# Side-chain swaps in a minibinder against a DUF7870 protein

The binder covered a mixed surface on its target, a DUF7870 domain-containing protein from Pentapetalae. One binder helix lay across the target's N-terminal helix, an acidic patch and a cluster of aromatic rings. A second lay against target helices and a strand near the C-terminus.

Target sequence: MLGDSLEGYKRRVFIGVGLHDENKAAIEWFERNYPKKGTKFQIHSLQVAPEEPDVPQTDFSAWLSKHVREDEYVVMKAEANVVEEMMRKKTICLVDELFLQCNNEWWQTGKRKKSGRAYWECLALYGRLRDEGVAVHQWWD

Starting 65-residue minibinder: SIKSPEERQRIKLQSFLYFFELDKRGNIEQIIFVILTYLHYLKKGMLTKKDKKLFEKIISEMINQ

The predicted pose of the binder on its target:
């Protein structure tokens, strides 16, 4: 059913955004588990740079705007920080389905950004994504 | 695009429900997430009667695990 519906698009795209090993795992998972029913997806691996001085971060929003068209079906796996940047730059609407890795600490109220986010912050992010028209899935490690 | 916005949304909802049926963990994080997702789409008028029944079935199964 899902794969039959996807055949109508000129191009179907899966984008993994993360560290190299994370992207490799996400791509392998997608190939095994996404109900493609023989349709072909173009695969992209976009690597997140380490947070270090003098190491520039890829502009994922610019990449998305240049390489993805609105008439394509786009599935992405990414972590919350990447997704929030795409929302700020207003490119997340190009994504149809998002496997969102939202690492969190259940009890944390967001008092210290460096210790991660509380689960209610993930719930809010899921809600904002749904408001943008994105079908959001939880990604469990 | 050869697909209407309604058709595109339909595909997205089918995918969402497929993955929830596949991986019903029953933990509180997933249960809250599904309920809020259901309420969102219900409020937006995006769910057929069949979709509502399927959401409610999934939620019931997660709670009763």

All structures and changes in binding were predicted by computation, and none was checked by measurement. Each candidate was made from the running best, initially the starting design, and its swaps were carried forward only where stated.

1. Predicted binding by the K12Y+E29K variant trailed that of the running best by far. Binder Lys12 had formed a salt bridge with target Asp96 and a hydrogen bond to the Gly133 backbone, and tyrosine made neither. Binder Lys29 kept the glutamate's contacts but reversed its charge, so either swap could have been responsible.

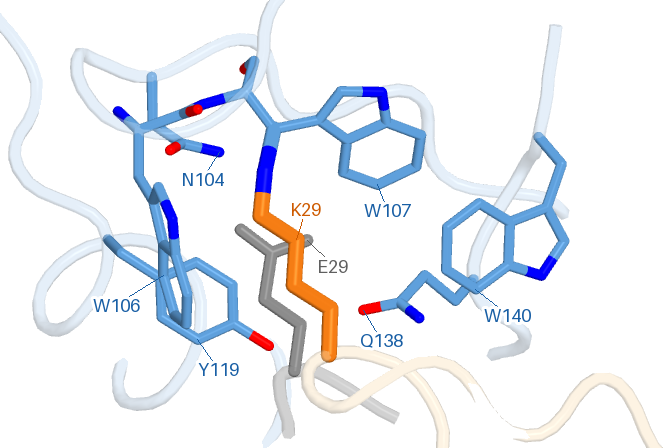
E29K near target Trp106, Trp107 and Tyr119, with the old side chain gray, the new one orange and target residues blue. These views use one predicted model apiece and draw its polar contacts as dashes; the text goes by what most predictions agree on, which may be fewer bonds.

2. The K12H+Y18W variant was expected to bind about as well as the running best. Binder His12 traded the salt bridge with target Asp96 for a hydrogen bond, while binder Trp18 reached target Met1 as well as Pro35. A neutral partner for the aspartate may have sufficed, or the added packing compensated.

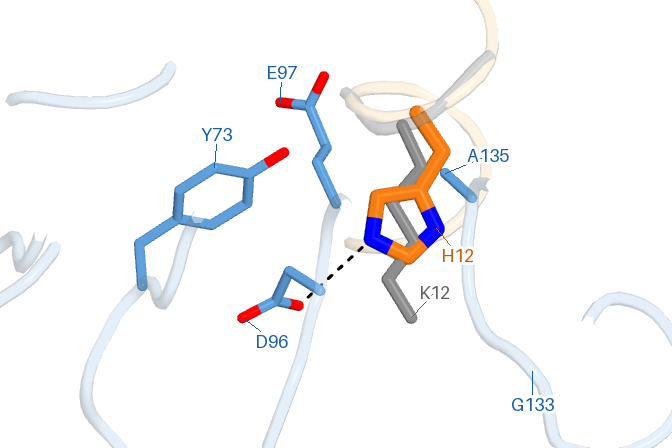
K12H beside target Tyr73, Asp96 and Ala135.

3. Carrying I11V+F33L, the binder was predicted to bind worse than the running best. Binder Val11 no longer reached target Leu2 or Tyr9, and binder Leu33 lost target Val136 and His137. Both smaller side chains probably left the surface less well filled.

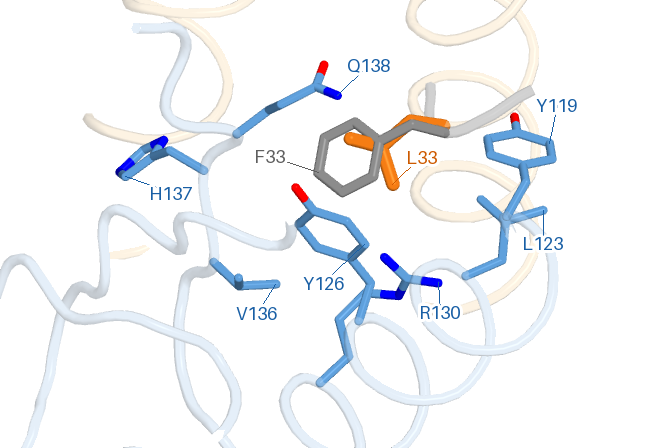
F33L among target Tyr126, Val136, His137 and Gln138.

4. Modelled binding by the L36I+Y41N variant trailed that of the running best. Binder Ile36 still rested on target Leu123, and binder Asn41 gave up only glancing contacts. These small differences did not clearly explain the decline.

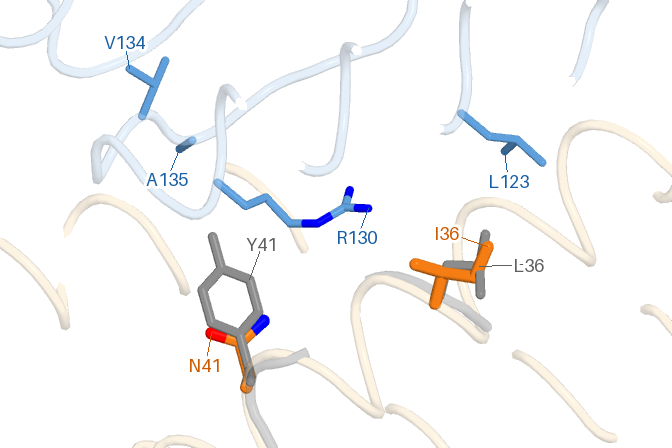
L36I+Y41N with target Leu123, Arg130, Val134 and Ala135.

5. The Q9R+Y41R variant was expected to bind far less avidly than the running best. Binder Gln9 had grazed target Gly133, and binder Tyr41 had lain near target Arg130. Repulsion between arginines was possible, but the variant could not be placed reliably enough to tell.

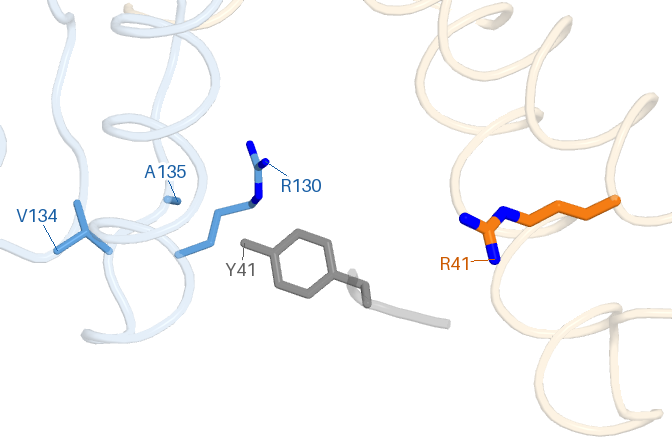
Y41R laid onto the earlier design's pose, near target Arg130, Val134 and Ala135.

6. Carrying L22K+F33H, the binder was predicted to bind better than the running best, and both swaps were carried forward. Binder His33 kept most of phenylalanine's packing and added hydrogen bonds to target Arg130 and the Val136 backbone, while binder Glu29 gained one to target Asn104. A polar ring plausibly suited this partly polar site, although binder Lys22, without lasting target contact, may also have contributed.

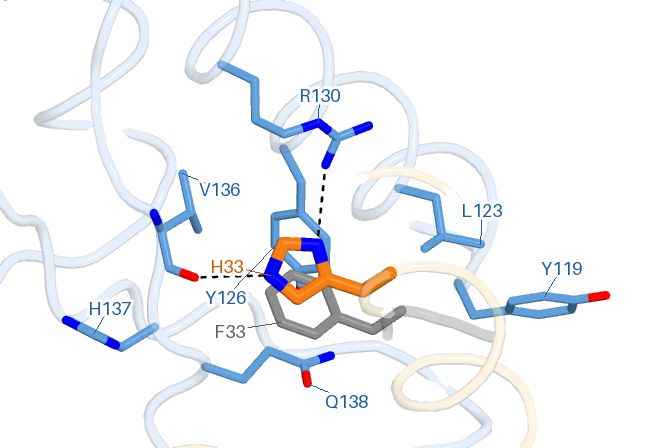
F33H among target Tyr126, Arg130, Val136 and Gln138.

7. Computed binding by the F19M+L36K variant trailed that of the running best. Binder Phe19 had nestled among target Trp29, Tyr34, Pro35, Phe99 and His137, and flexible methionine lost the Phe99 contact. Binder Lys36 reached target Leu123 but may have brought positive charge too near Arg130.

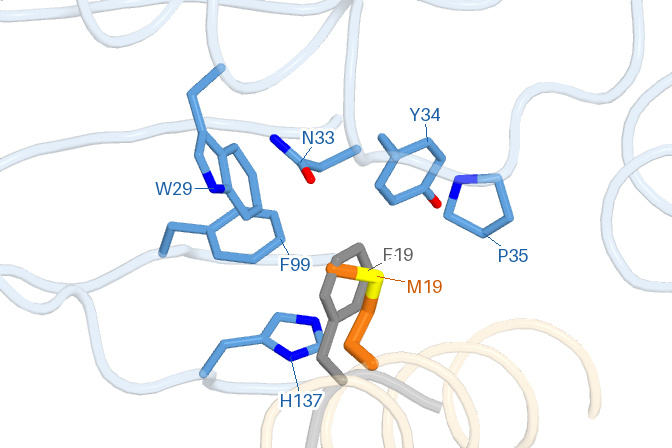
F19M among target Trp29, Tyr34, Phe99 and His137.

8. The I28V+H33Y variant was expected to bind less avidly than the running best. Binder Tyr33 kept the hydrogen bond to target Val136 but lost that to Arg130, suggesting that the longer ring fitted less well. Binder Val28 also lost touch with target Tyr119.

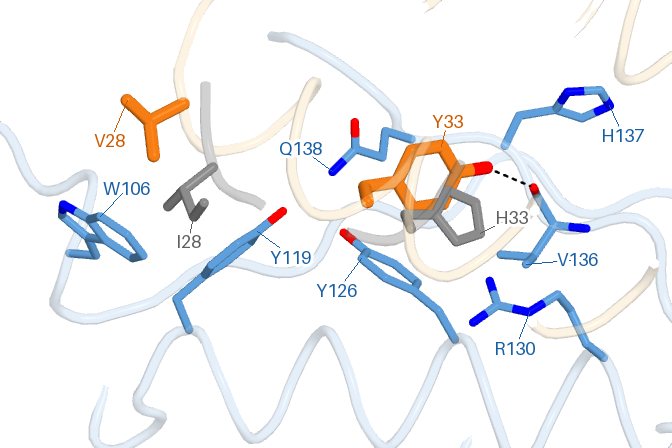
I28V+H33Y with target Trp106, Tyr119, Arg130 and Val136.

9. Carrying Y18H+H33M, the binder was predicted to bind far worse than the running best. Binder His18 still met target Pro35, while binder Met33 packed in histidine's place without its hydrogen bonds. Those bonds may have mattered, though neither swap was tested alone.

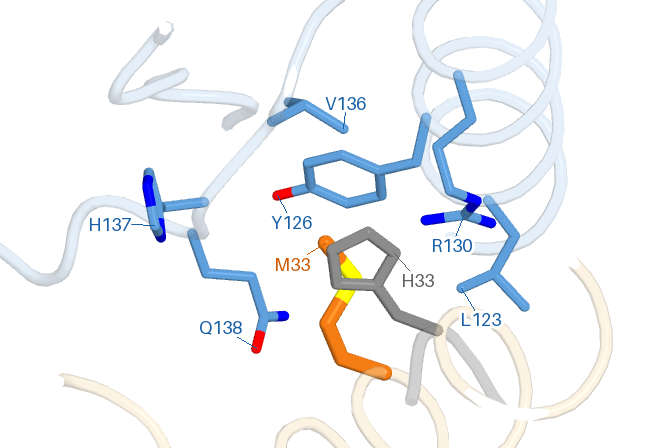
H33M beside target Tyr126, Arg130 and Val136.

10. Predicted binding by the K3P+S4T variant resembled that of the running best. Binder Pro3 stayed against target Tyr9 and exchanged Ser5 for Gly8, while binder position 4 remained unengaged. This loop appeared tolerant of change.

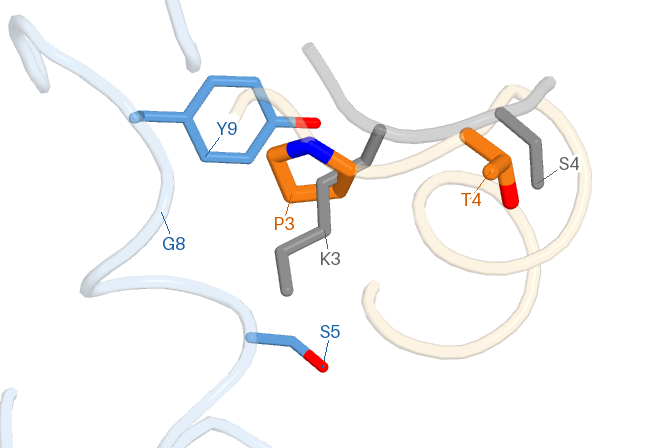
K3P+S4T near target Ser5, Gly8 and Tyr9.

11. The K12Y+E29Q variant was expected to bind far less avidly than the running best. Binder Tyr12 hydrogen-bonded to target Asp96 but offered no countercharge, and binder Gln29 lost hydrogen bonds to target Asn104 and Tyr126. As in the first candidate, both positions changed together, so their costs could not be separated.

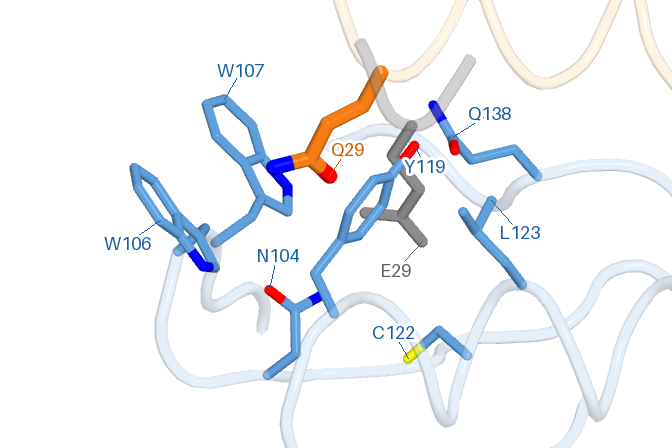
E29Q near target Asn104, Tyr119 and Leu123.

12. Carrying R8Q+N27S, the binder was predicted to bind like the running best. Binder Gln8 gave up arginine's salt bridge to target Asp96 and its bonds to the Glu70 and Glu72 backbones, while binder Ser27 stayed peripheral. Either those links added little, as is common near solvent, or new contacts elsewhere offset their loss.

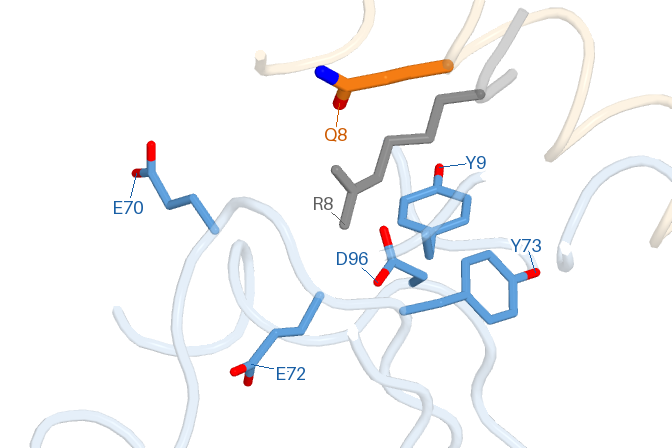
R8Q near target Tyr9, Glu70, Glu72 and Asp96.

13. Modelled binding by the F16H+Q30F variant resembled that of the running best. Binder His16 hydrogen-bonded to the backbone of target Val136, which phenylalanine had only brushed, and binder Phe30 added packing against target Trp140. The extra contacts brought no evident benefit.

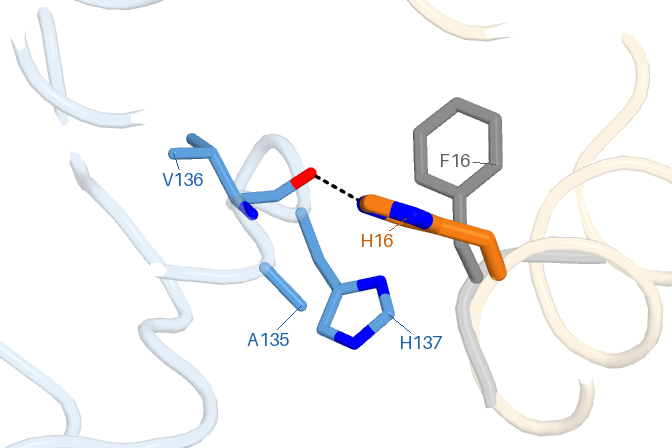
F16H beside target Ala135, Val136 and His137.

14. The S15E+H40N variant was expected to bind less avidly than the running best. Binder Ser15 had hydrogen-bonded to target Glu97 and His137. Glutamate placed a like charge beside target Glu97, perhaps outweighing a new salt bridge to Lys37. Binder Asn40 remained against target Arg130.

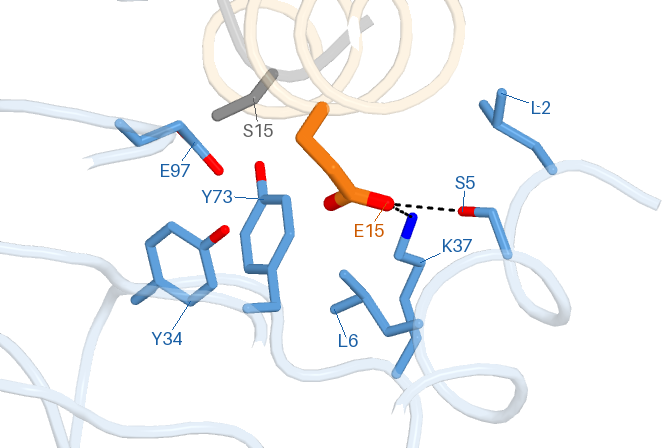
S15E among target Ser5, Lys37 and Glu97.

15. Carrying I28S+L36E, the binder was predicted to bind like the running best. Binder Ser28 lost the packing against target Trp106 and Tyr119, while binder Glu36 gained a salt bridge to target Arg130. The effects may have cancelled, or both may have been small.

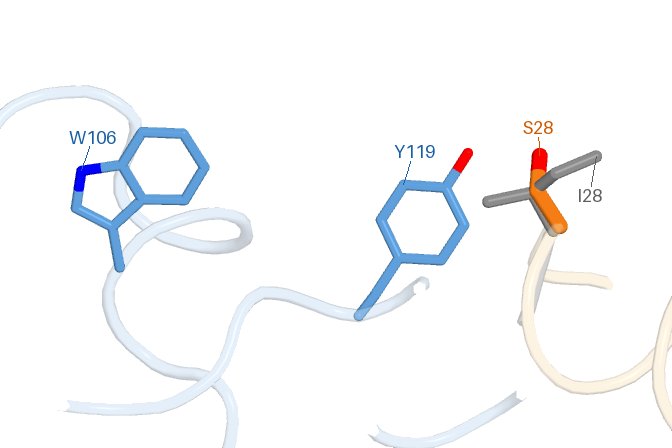
I28S near target Trp106 and Tyr119.

16. Computed binding by the Y18P+R25D variant fell far behind that of the running best. Binder Pro18 scarcely reached target Pro35, binder Asp25 lost target Trp140, and the binder shifted position. Proline lacks a backbone amide hydrogen and may have distorted the first helix.

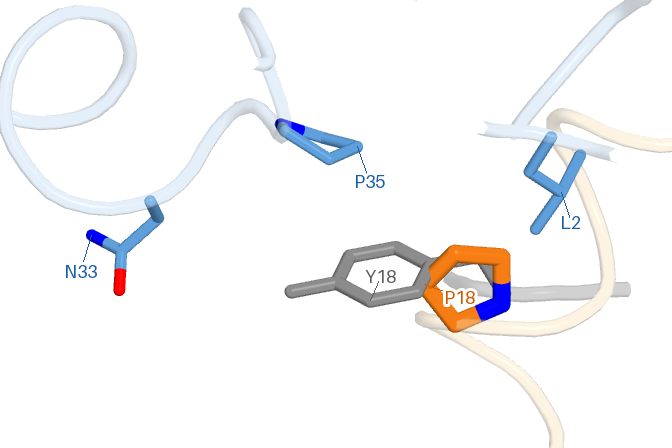
Y18P near target Leu2, Asn33 and Pro35.

17. The I28V+H33A variant was expected to bind far less avidly than the running best. Binder Ala33 lost histidine's hydrogen bonds and nearly all its packing, and binder Val28 only skimmed target Trp106. Candidate 8 shared I28V and suffered less, which pointed to the value of a ring at binder position 33.

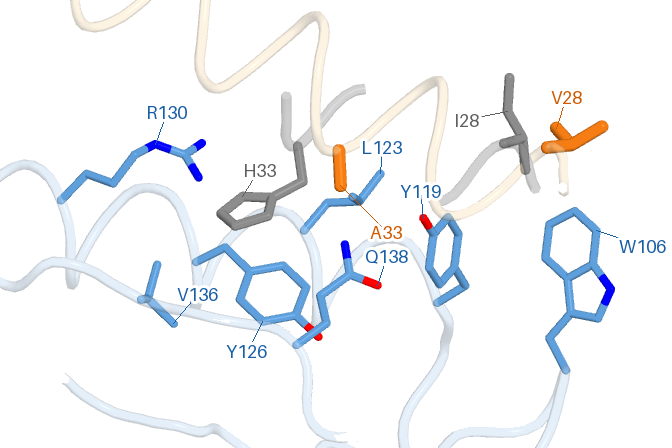
I28V+H33A with target Trp106, Tyr126, Arg130 and Gln138.

18. Carrying F16N+I28P, the binder was predicted to bind better than the running best, and both swaps were carried forward. Binder Asn16 replaced a glancing contact with a hydrogen bond to the target Val136 backbone. Binder Pro28 kept target Trp106, lost Tyr119, and sat at the start of the second helix, where proline is usually well accommodated. Binder His16 had bonded to the same backbone without a gain, so that bond alone was an incomplete explanation.

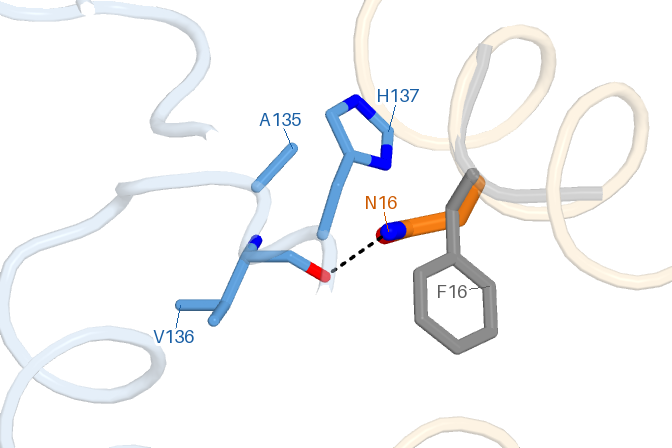
F16N beside target Ala135, Val136 and His137.

19. Predicted binding by the R8F+F19T variant trailed that of the running best by far. Binder Thr19 lost target Trp29, Tyr34 and Pro35, while binder Phe8 kept only the contact with target Tyr9. Because candidate 12 had tolerated losing the arginine, the underfilled aromatic cluster seemed the likelier cause.

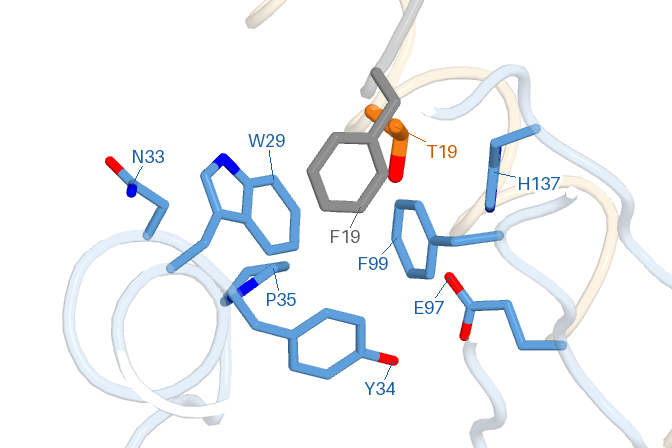
F19T among target Trp29, Tyr34, Pro35 and Phe99.

The best design overall came from candidate 18. It carried F16N+L22K+I28P+F33H and was predicted to bind far better than the starting design, with a confidently modelled interface.

Final sequence: SIKSPEERQRIKLQSNLYFFEKDKRGNPEQIIHVILTYLHYLKKGMLTKKDKKLFEKIISEMINQ

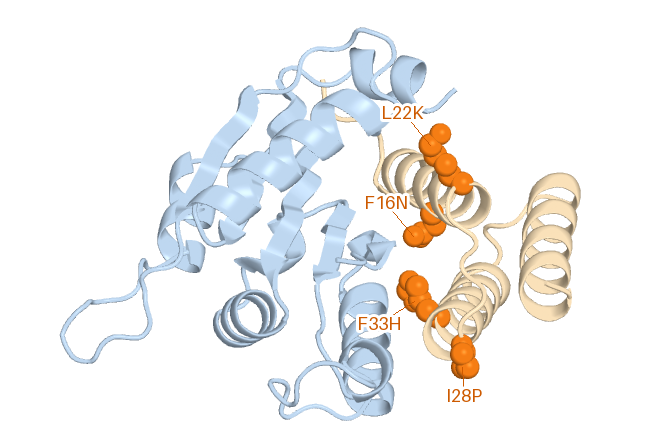
The final complex, with the target pale blue, the binder pale orange and side chains that differ from the start as orange spheres.

Since the swaps came in pairs, the target's preferences at single positions remained inferences. On the binder's first helix, the predictions favored phenylalanine at 19 to fill the target's aromatic cluster and isoleucine at 11 against target Tyr9 and Tyr73. They also favored lysine at 12 facing target Asp96, a small hydroxyl side chain at 15 beside target Glu97, and asparagine at 16 toward the target Val136 backbone.

On the second helix, they favored histidine at 33, which packed against target Tyr126 while bonding to Arg130 and Val136. Glutamate at binder position 29 supplied hydrogen bonds to target Asn104 and Tyr126, and proline suited the helix start at 28.

The predictions disfavored designs that trimmed the packing at binder positions 11, 19 or 33, replaced Lys12 and Glu29 together, or put proline within the first helix. They also went against like charges near target Glu97 or Arg130.